# Refining a minibinder against flagellar FliJ

The target was the flagellar protein FliJ from an unclassified Ignavibacteriota bacterium, or possibly one domain of it.

Target sequence: MAKKFNFKLDTVLRLRSDKTEEAKTELQLIIRKRIEKEQLIEEQFAKLAKHNLTRTEHKKLEEIQAFYYHKEFINEEIKKLKMELDNLLDIENLKRNKYNEALKEEKILLKLKEKKKSEFIADIERKEQLELDEIAIRQYTNKLTNV

The starting point was a 93-residue minibinder that approached FliJ with two helices.

Starting binder: DDDDDDDDDDDEAYKKAKKKMLLILAMETISDQIDDNKDTINLLKGQIKQAKEDDDDDDDDDDDAEEIEEALELIKKLNKEALKKLKALKAKN

Structure prediction before any mutation:
Amino acid sequence: MAKKFNFKLDTVLRLRSDKTEEAKTELQLIIRKRIEKEQLIEEQFAKLAKHNLTRTEHKKLEEIQAFYYHKEFINEEIKKLKMELDNLLDIENLKRNKYNEALKEEKILLKLKEKKKSEFIADIERKEQLELDEIAIRQYTNKLTNV
Amino acid sequence: DDDDDDDDDDDEAYKKAKKKMLLILAMETISDQIDDNKDTINLLKGQIKQAKEDDDDDDDDDDDAEEIEEALELIKKLNKEALKKLKALKAKN
């Protein structure tokens, strides 16, 4: 079929699309790790709340001291997890920026492909109109020569 | 009380190390983009050479080379922007 559109940069477009998908997968992995860390923090807050409800059960000095040592342990674990979460959020932002830049570069090639496709279609229509005009001119010229 | 002062110094050292790590990761990302652009430039240069060698059978071969040359200039422009970003990040390091 002689009217087939062929975009010469399809190989480059496929390479950029692969890079966009790779960046998306990396971003999704970090988002999953961030969500898991958020869930761990929520579990520690629930553990702290449950521990706090037991305070009034302790009457002996040793029991009261142990209660506050364990409370501090849970608080330190929450502090550690929050630091890890903050690190994951910063990495997530970097991966999101990488994904957005890859997508921007791919979109530039997609716009070029659409431009070239539109030019290809317009050129076909122009050639068809020129052929129709030539046929009409021959028909008109033949009528003029029948004298 | 002394622990409070030590904790503040440790926090500032931690924040400085984290900032440097994030900057290094950003520079690595841009360096990978530059390498990909160089590979694409080399691919397009090869395609231009191939299109010019195949011009004896098809009138469209010259149009193919011009199309690929247009894309090559676009990728070179993107690479210049990436190099500028990398230079700016290196100045912060």

The site was long and mostly helical. Binder helix 1 ran past target M83, D90, L94 and K98 toward R16 and V12, while helix 2 faced target E101, I108, K115 and K116 and the loop residues K8 and L9.

All structures and binding effects described here were computed, not measured. Each design was made from the current lead, the best design up to that point, and compared with it. Replacements always refer to the binder.

## Design 1: L74F and I75V

On helix 2, binder L74 grazed target L112, and I75 grazed target R16. With L74F and I75V, the complex was predicted to form far less readily, and the starting binder remained the lead. No reliable pose emerged, so the contacts could not show which replacement was responsible.

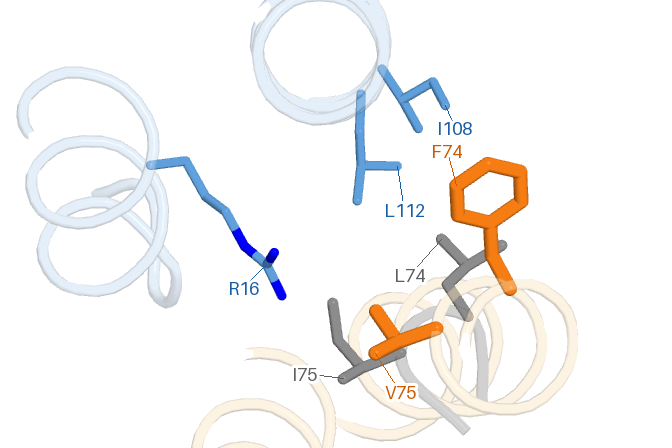
L74F and I75V near target R16, I108 and L112, with old side chains in gray, new ones in orange and target residues in blue. The close-ups each come from a single predicted structure, whose polar contacts are dashed; the text follows the consensus of the predictions, so the two can differ.

## Design 2: L43M and L74F

L74F was next paired with L43M on helix 1, where the leucine lightly touched target T11, V12 and L15. This variant performed worse than the current lead in the predictions and was dropped. Again the pose was uncertain. The shared phenylalanine may fit poorly beside target L112, though it was never tested alone.

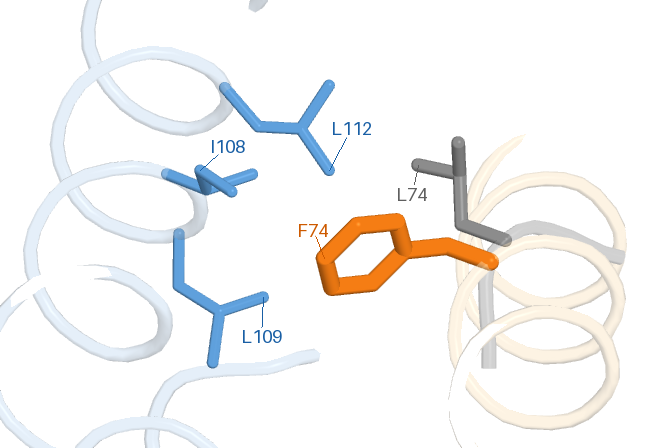
L74F beside target I108, L109 and L112.

## Design 3: L44K and E67R

Binder L44 rested on target V12, and E67 lay against target K8 and K116. When L44K and E67R were applied, predicted binding fell sharply, and neither was kept. There was no dependable pose to inspect, but placing positive charges beside a valine and a pair of lysines plausibly cost both hydrophobic contact and electrostatic attraction.

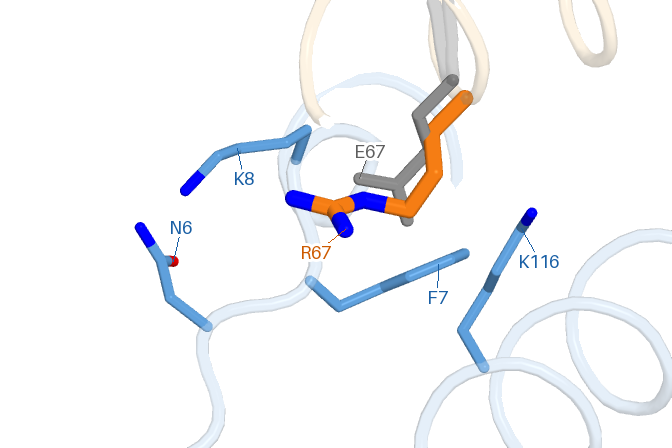
E67R, laid onto the earlier design's pose, with target N6, F7, K8 and K116.

## Design 4: Y14R and Q33Y

On helix 1, binder Y14 leaned on target M83 and hydrogen-bonded to N87, while Q33 just reached target E101. The predicted affinity of the Y14R and Q33Y variant came out behind, leaving the lead unchanged. The complex could not be placed with confidence, so the cause remained open.

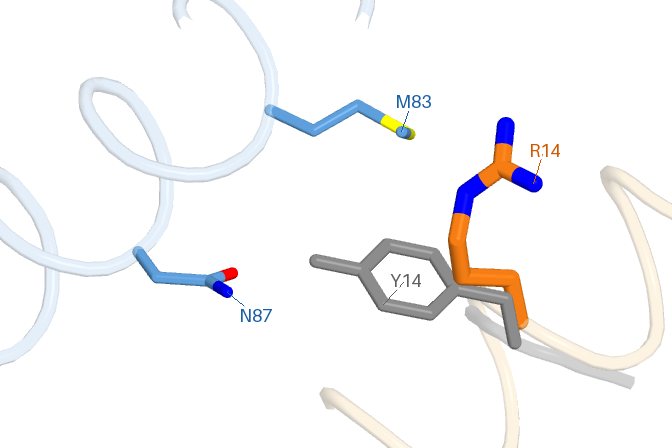
Y14R near target M83 and N87.

## Design 5: L22M and L43F

Binder L22 sat against target D90, and L43 skimmed target T11, V12 and L15. Modeling suggested that, with L22M and L43F, the binder retained about the same affinity, so the current lead stayed. M22 reached target L94 as well as D90, and F43 settled on target V12. These gains may have been offset as binder T40 left V12 and E67 left target K8.

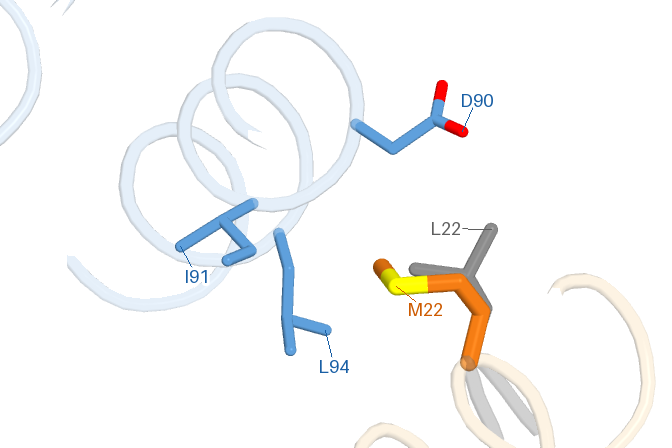
L22M with target D90, I91 and L94.

## Design 6: Q47E and E67D

Binder Q47, on helix 1, brushed target K8, L9 and T11, while E67 lay against target K8 and K116. Together, Q47E and E67D amounted to a large upgrade in predicted binding, and this design became the lead.

The pose shifted. E47 rested on target L9, while D67 met target L112 and formed salt bridges with K115 and K116, despite the like charge of E119 nearby. Binder L43 now contacted target V12, L44 moved onto L9, and D61 paired with K8. Acidic side chains probably suited this lysine-rich end of the site, but the gain could have come from either replacement or from the new seating as a whole.

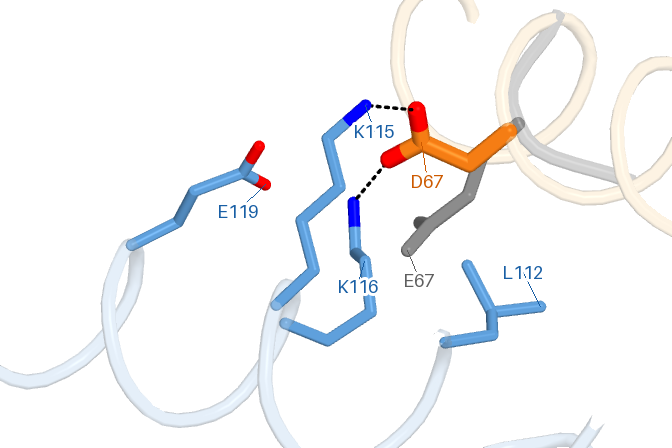
E67D with target L112, K115, K116 and E119, the old binder laid onto the new pose.

## Design 7: L22V and T29D

Along helix 1, binder L22 contacted target D90, and T29 contacted target K98. With L22V and T29D, the complex was expected to form more readily, and both were carried into a new lead. D29 stayed against K98 and formed salt bridges with it and with target K95, while V22 touched target D90 and L94. An acid between two lysines was an appealing explanation, although the valine may also have contributed.

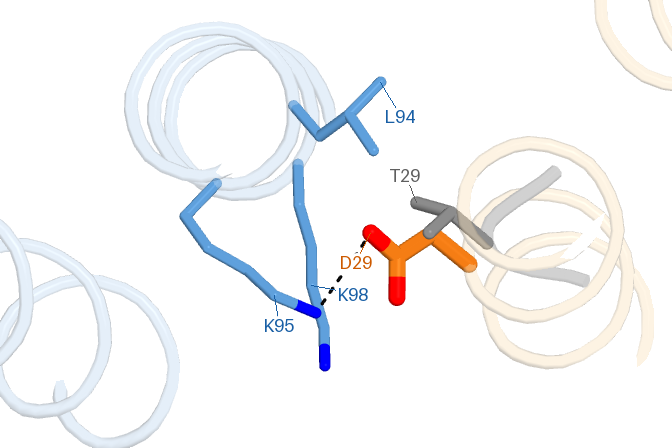
T29D with target L94, K95 and K98.

## Design 8: D36G and I75W

Binder D36 formed salt bridges with target R16 and K19, and I75 now nestled against target E105 and I108. The D36G and I75W variant was predicted to perform worse than the current lead and was set aside. Glycine gave up the salt bridges and tends to destabilize helices. W75 contacted target R16 and E105 but no longer I108, and binder Q33 lost its hydrogen bond to target E101. Either replacement could have hurt.

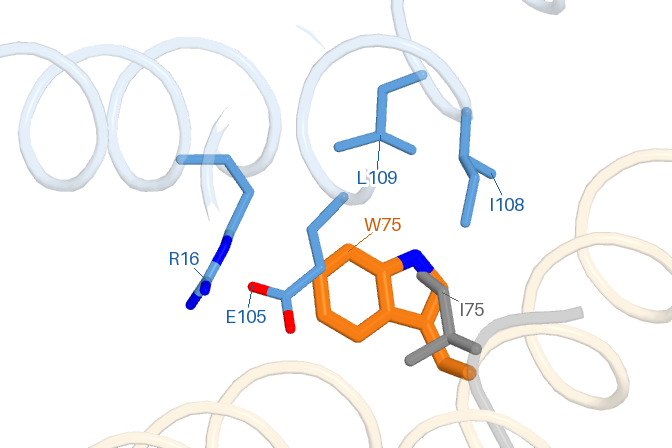
I75W among target R16, E105, I108 and L109.

## Design 9: A71L and L78F

On helix 2, binder A71 lightly touched target I108 and L112, while L78 lay across target K104, E105 and I108. Applying A71L and L78F sent predicted binding steeply down, so the lead stood. L71 reached target L109, and F78 kept E105 and I108 but lost K104. On helix 1, binder V22 left target L94 and Q33 left E101, suggesting that the added bulk disturbed the fit of both helices.

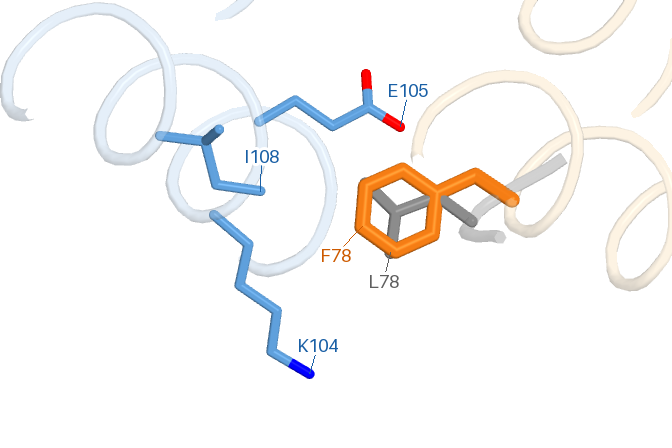
L78F against target K104, E105 and I108.

## Design 10: Y14W and D63Q

Binder Y14 rested on target M83, and D63 had only a glancing contact with target K116. The computed affinity of the Y14W and D63Q variant came out about even, and it was not adopted. Both new residues made the same contacts as the old ones, so the larger ring apparently found nothing more to grip.

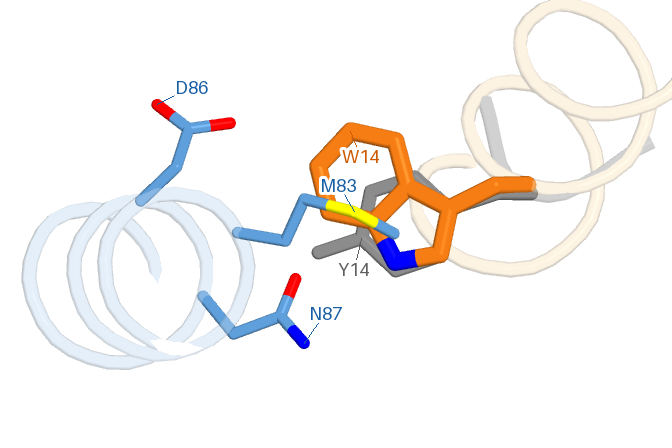
Y14W near target M83, D86 and N87.

## Design 11: D6G and L44F

Binder D6 had no lasting contact with FliJ, whereas L44 sat on target L9. Modeling suggested that affinity was essentially retained upon D6G and L44F, and the current lead was kept. G6 also made no lasting contact, and F44 bridged target L9 and L109. There seemed to be room for a ring, though binder L78 slipped off target I108, perhaps canceling any benefit.

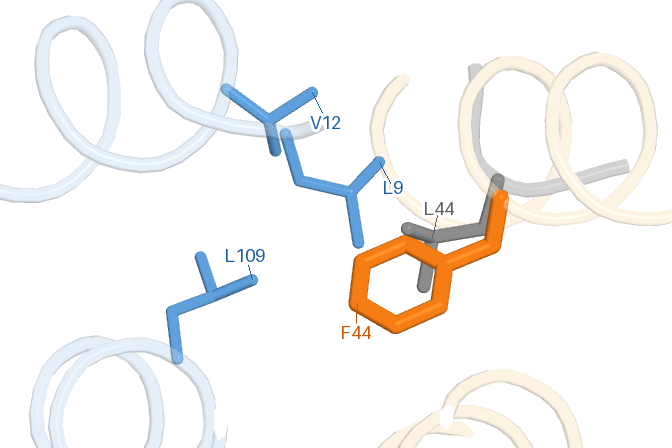
L44F with target L9, V12 and L109.

## Design 12: A71L and L78K

A71L, at the alanine near target I108 and L112, was now combined with L78K, at the leucine covering target K104, E105 and I108. The pair was a predicted downgrade and was discarded. K78 only grazed target E101 and E105, giving up the hydrophobic contact with I108. L71 again reached target L109, and the same helix 1 contacts vanished as in design 9, hinting that the shared leucine caused that rearrangement.

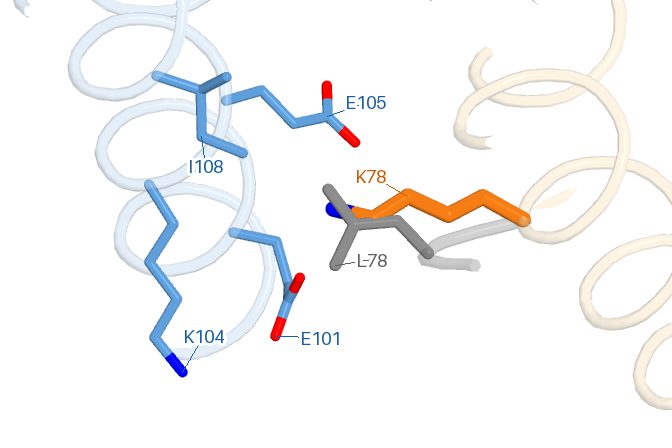
L78K near target E101, K104, E105 and I108.

## Design 13: K18N and I68T

Binder K18, on helix 1, formed salt bridges with target D86 and D90, and I68, on helix 2, contacted target L9. With K18N and I68T, the complex was predicted to form more readily, making this the new lead.

N18 lay against target N87, T68 hydrogen-bonded to target K116, and binder D11 and K15 settled onto target M83. The gain came even though both K18 and binder D67 lost their salt bridges. Smaller polar side chains may have let the helices sit more comfortably, but their separate effects were unresolved.

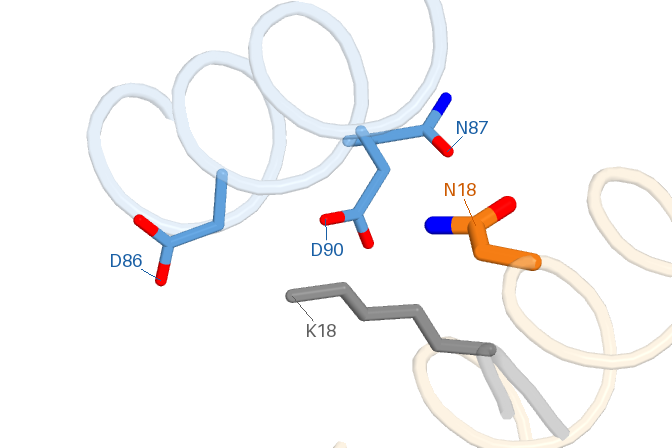
K18N with target D86, N87 and D90.

## Design 14: L25T and L44Y

Binder L25 just touched target L94, and L44 rested on target L9. The L25T and L44Y variant performed far worse than the current lead in the predictions and went no further. Yet T25 contacted L94, and Y44 spanned target L9, V12 and L109, so the contacts did not readily explain the drop. Since phenylalanine had been tolerated at position 44, the tyrosine hydroxyl or threonine's weaker helix preference were possible causes.

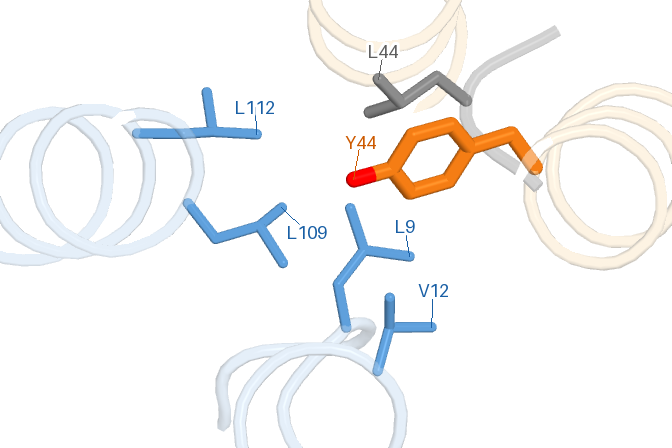
L44Y among target L9, V12, L109 and L112.

## Design 15: K16R and I75W

Binder K16 made no persistent contact with FliJ, while I75 lay against target E105 and I108. When K16R and I75W were applied, predicted binding went down, and the lead was unchanged. The new arginine also stayed clear of the target, making tryptophan the likelier cause. W75 touched target R16, E105 and L109 but left I108, and binder Q33 lost target E101, both as in design 8.

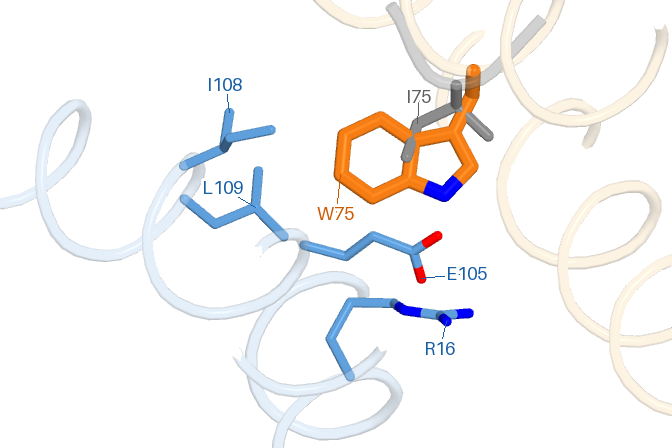
I75W with target R16, E105, I108 and L109, the old binder laid onto the new pose.

## Design 16: M21I and A26V

On helix 1, binder M21 skimmed target N87 and I91, and A26 sat directly on target L94. The predicted affinity of the M21I and A26V variant came out far behind, and it was rejected. No trustworthy pose was found. Both new side chains branch close to the backbone, which could have strained the helix or crowded L94.

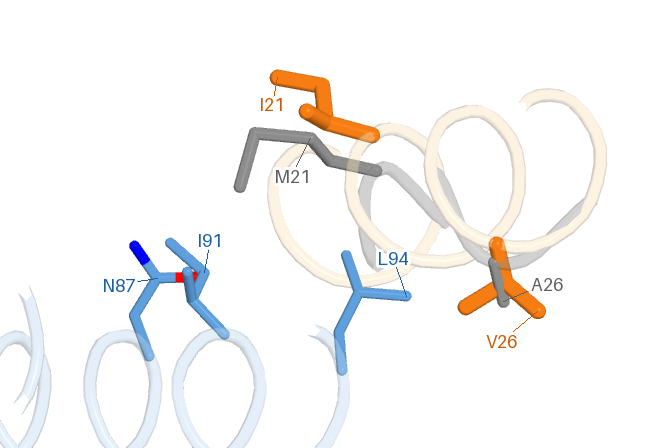
A26V and M21I near target N87, I91 and L94.

## Design 17: Y14K and N18L

Binder Y14 contacted target M83, and N18 contacted target N87. Modeling suggested that the binder roughly held its affinity upon Y14K and N18L, so the current lead remained. Each new side chain kept its predecessor's partner. Lysine's long hydrocarbon stem could apparently stand in for the ring against M83, and position 18 did not seem to require a polar group.

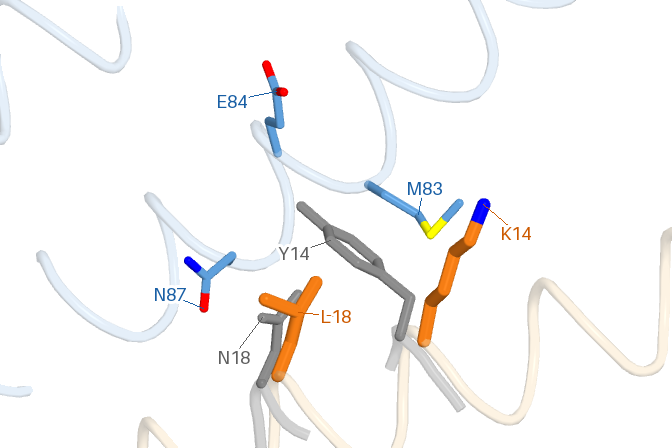
Y14K and N18L with target M83, E84 and N87.

## Design 18: D11F and K15Y

Binder D11 and K15 both touched target M83, and D11 also formed a salt bridge with target K79. D11F and K15Y proved a neutral pair for predicted binding and were not retained. F11 spread over target K80, M83 and E84, while Y15 contacted M83 and N87 and hydrogen-bonded to D86. The broader coverage may merely have compensated for losing the K79 bridge and binder Y14's contact with M83.

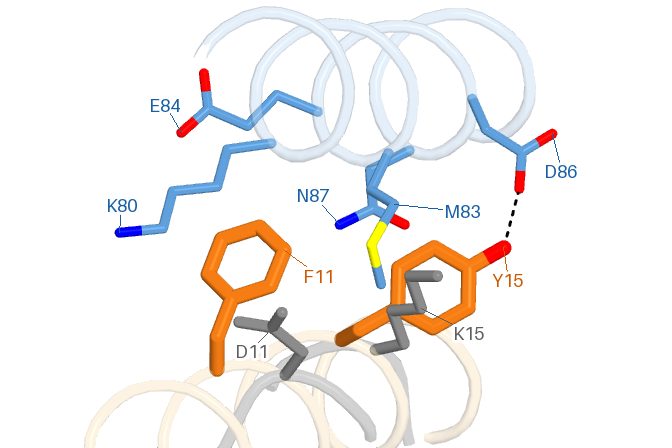
D11F and K15Y with target K80, M83, E84, D86 and N87, the old binder laid onto the new pose.

## Design 19: A26I and E70S

Binder A26 sat on target L94, and E70, on helix 2, formed a salt bridge with target K115. With A26I and E70S, the complex was expected to form much less readily, and neither replacement was kept. No convincing pose resulted. Together with design 16, this suggested little room at position 26, although removing the acid beside K115 could also have mattered.

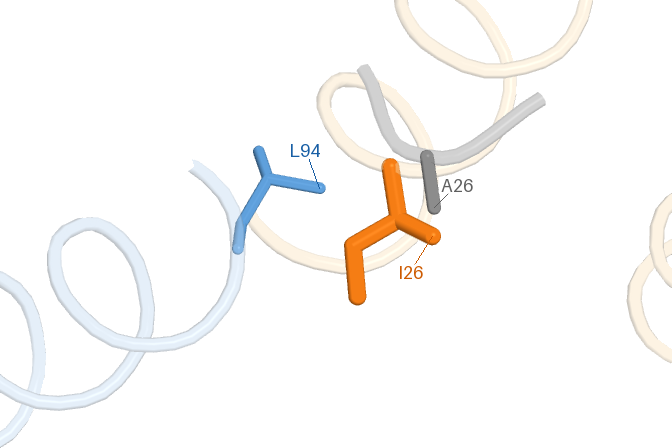
A26I beside target L94.

## The final design

Design 13 was the best overall, with a confidently modeled interface and far better predicted binding than the start. It carried K18N, L22V, T29D, Q47E, E67D and I68T.

Final binder: DDDDDDDDDDDEAYKKANKKMVLILAMEDISDQIDDNKDTINLLKGEIKQAKEDDDDDDDDDDDAEDTEEALELIKKLNKEALKKLKALKAKN

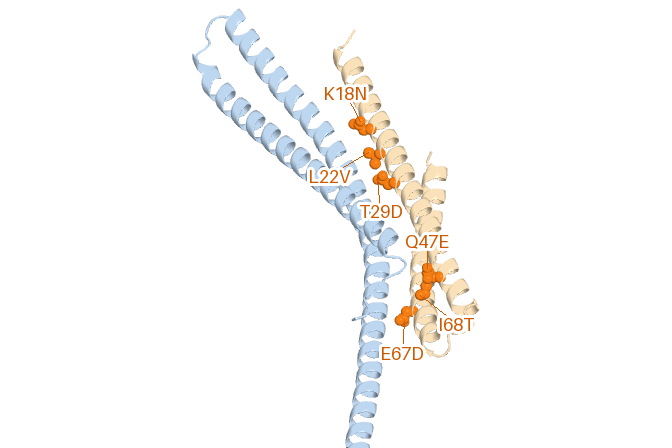
The final complex, with the target in pale blue, the binder in pale orange and side chains that differ from the start as orange spheres.

## What FliJ wants from a binder

The predictions favored acids facing the target's basic patches: binder D29 at target K95 and K98, D36 at R16 and K19, E47 near K8, and D67 and E70 near K115. A small polar residue at binder position 68 could also engage target K116. Because replacements came in pairs, these preferences remain inferences.

Between the charges, the models favored modest aliphatic side chains: binder A26 on target L94, L43 and L44 on V12 and L9, A71 on L112, and L74, I75 and L78 around I108. Every design that enlarged position 26, 71, 74 or 75, or replaced L78, lost predicted affinity. So did those that removed the acid at 36 or 70, or put positive charges at 44 and 67, making all of these changes to avoid.

Binder positions 11, 14, 15 and 18, around target M83 and N87, accepted varied side chains, and 43 and 44 tolerated phenylalanine, but none of this added bulk improved predicted binding. Overall, the predictions favored matched charges and compact side chains that let both helices lie close to FliJ.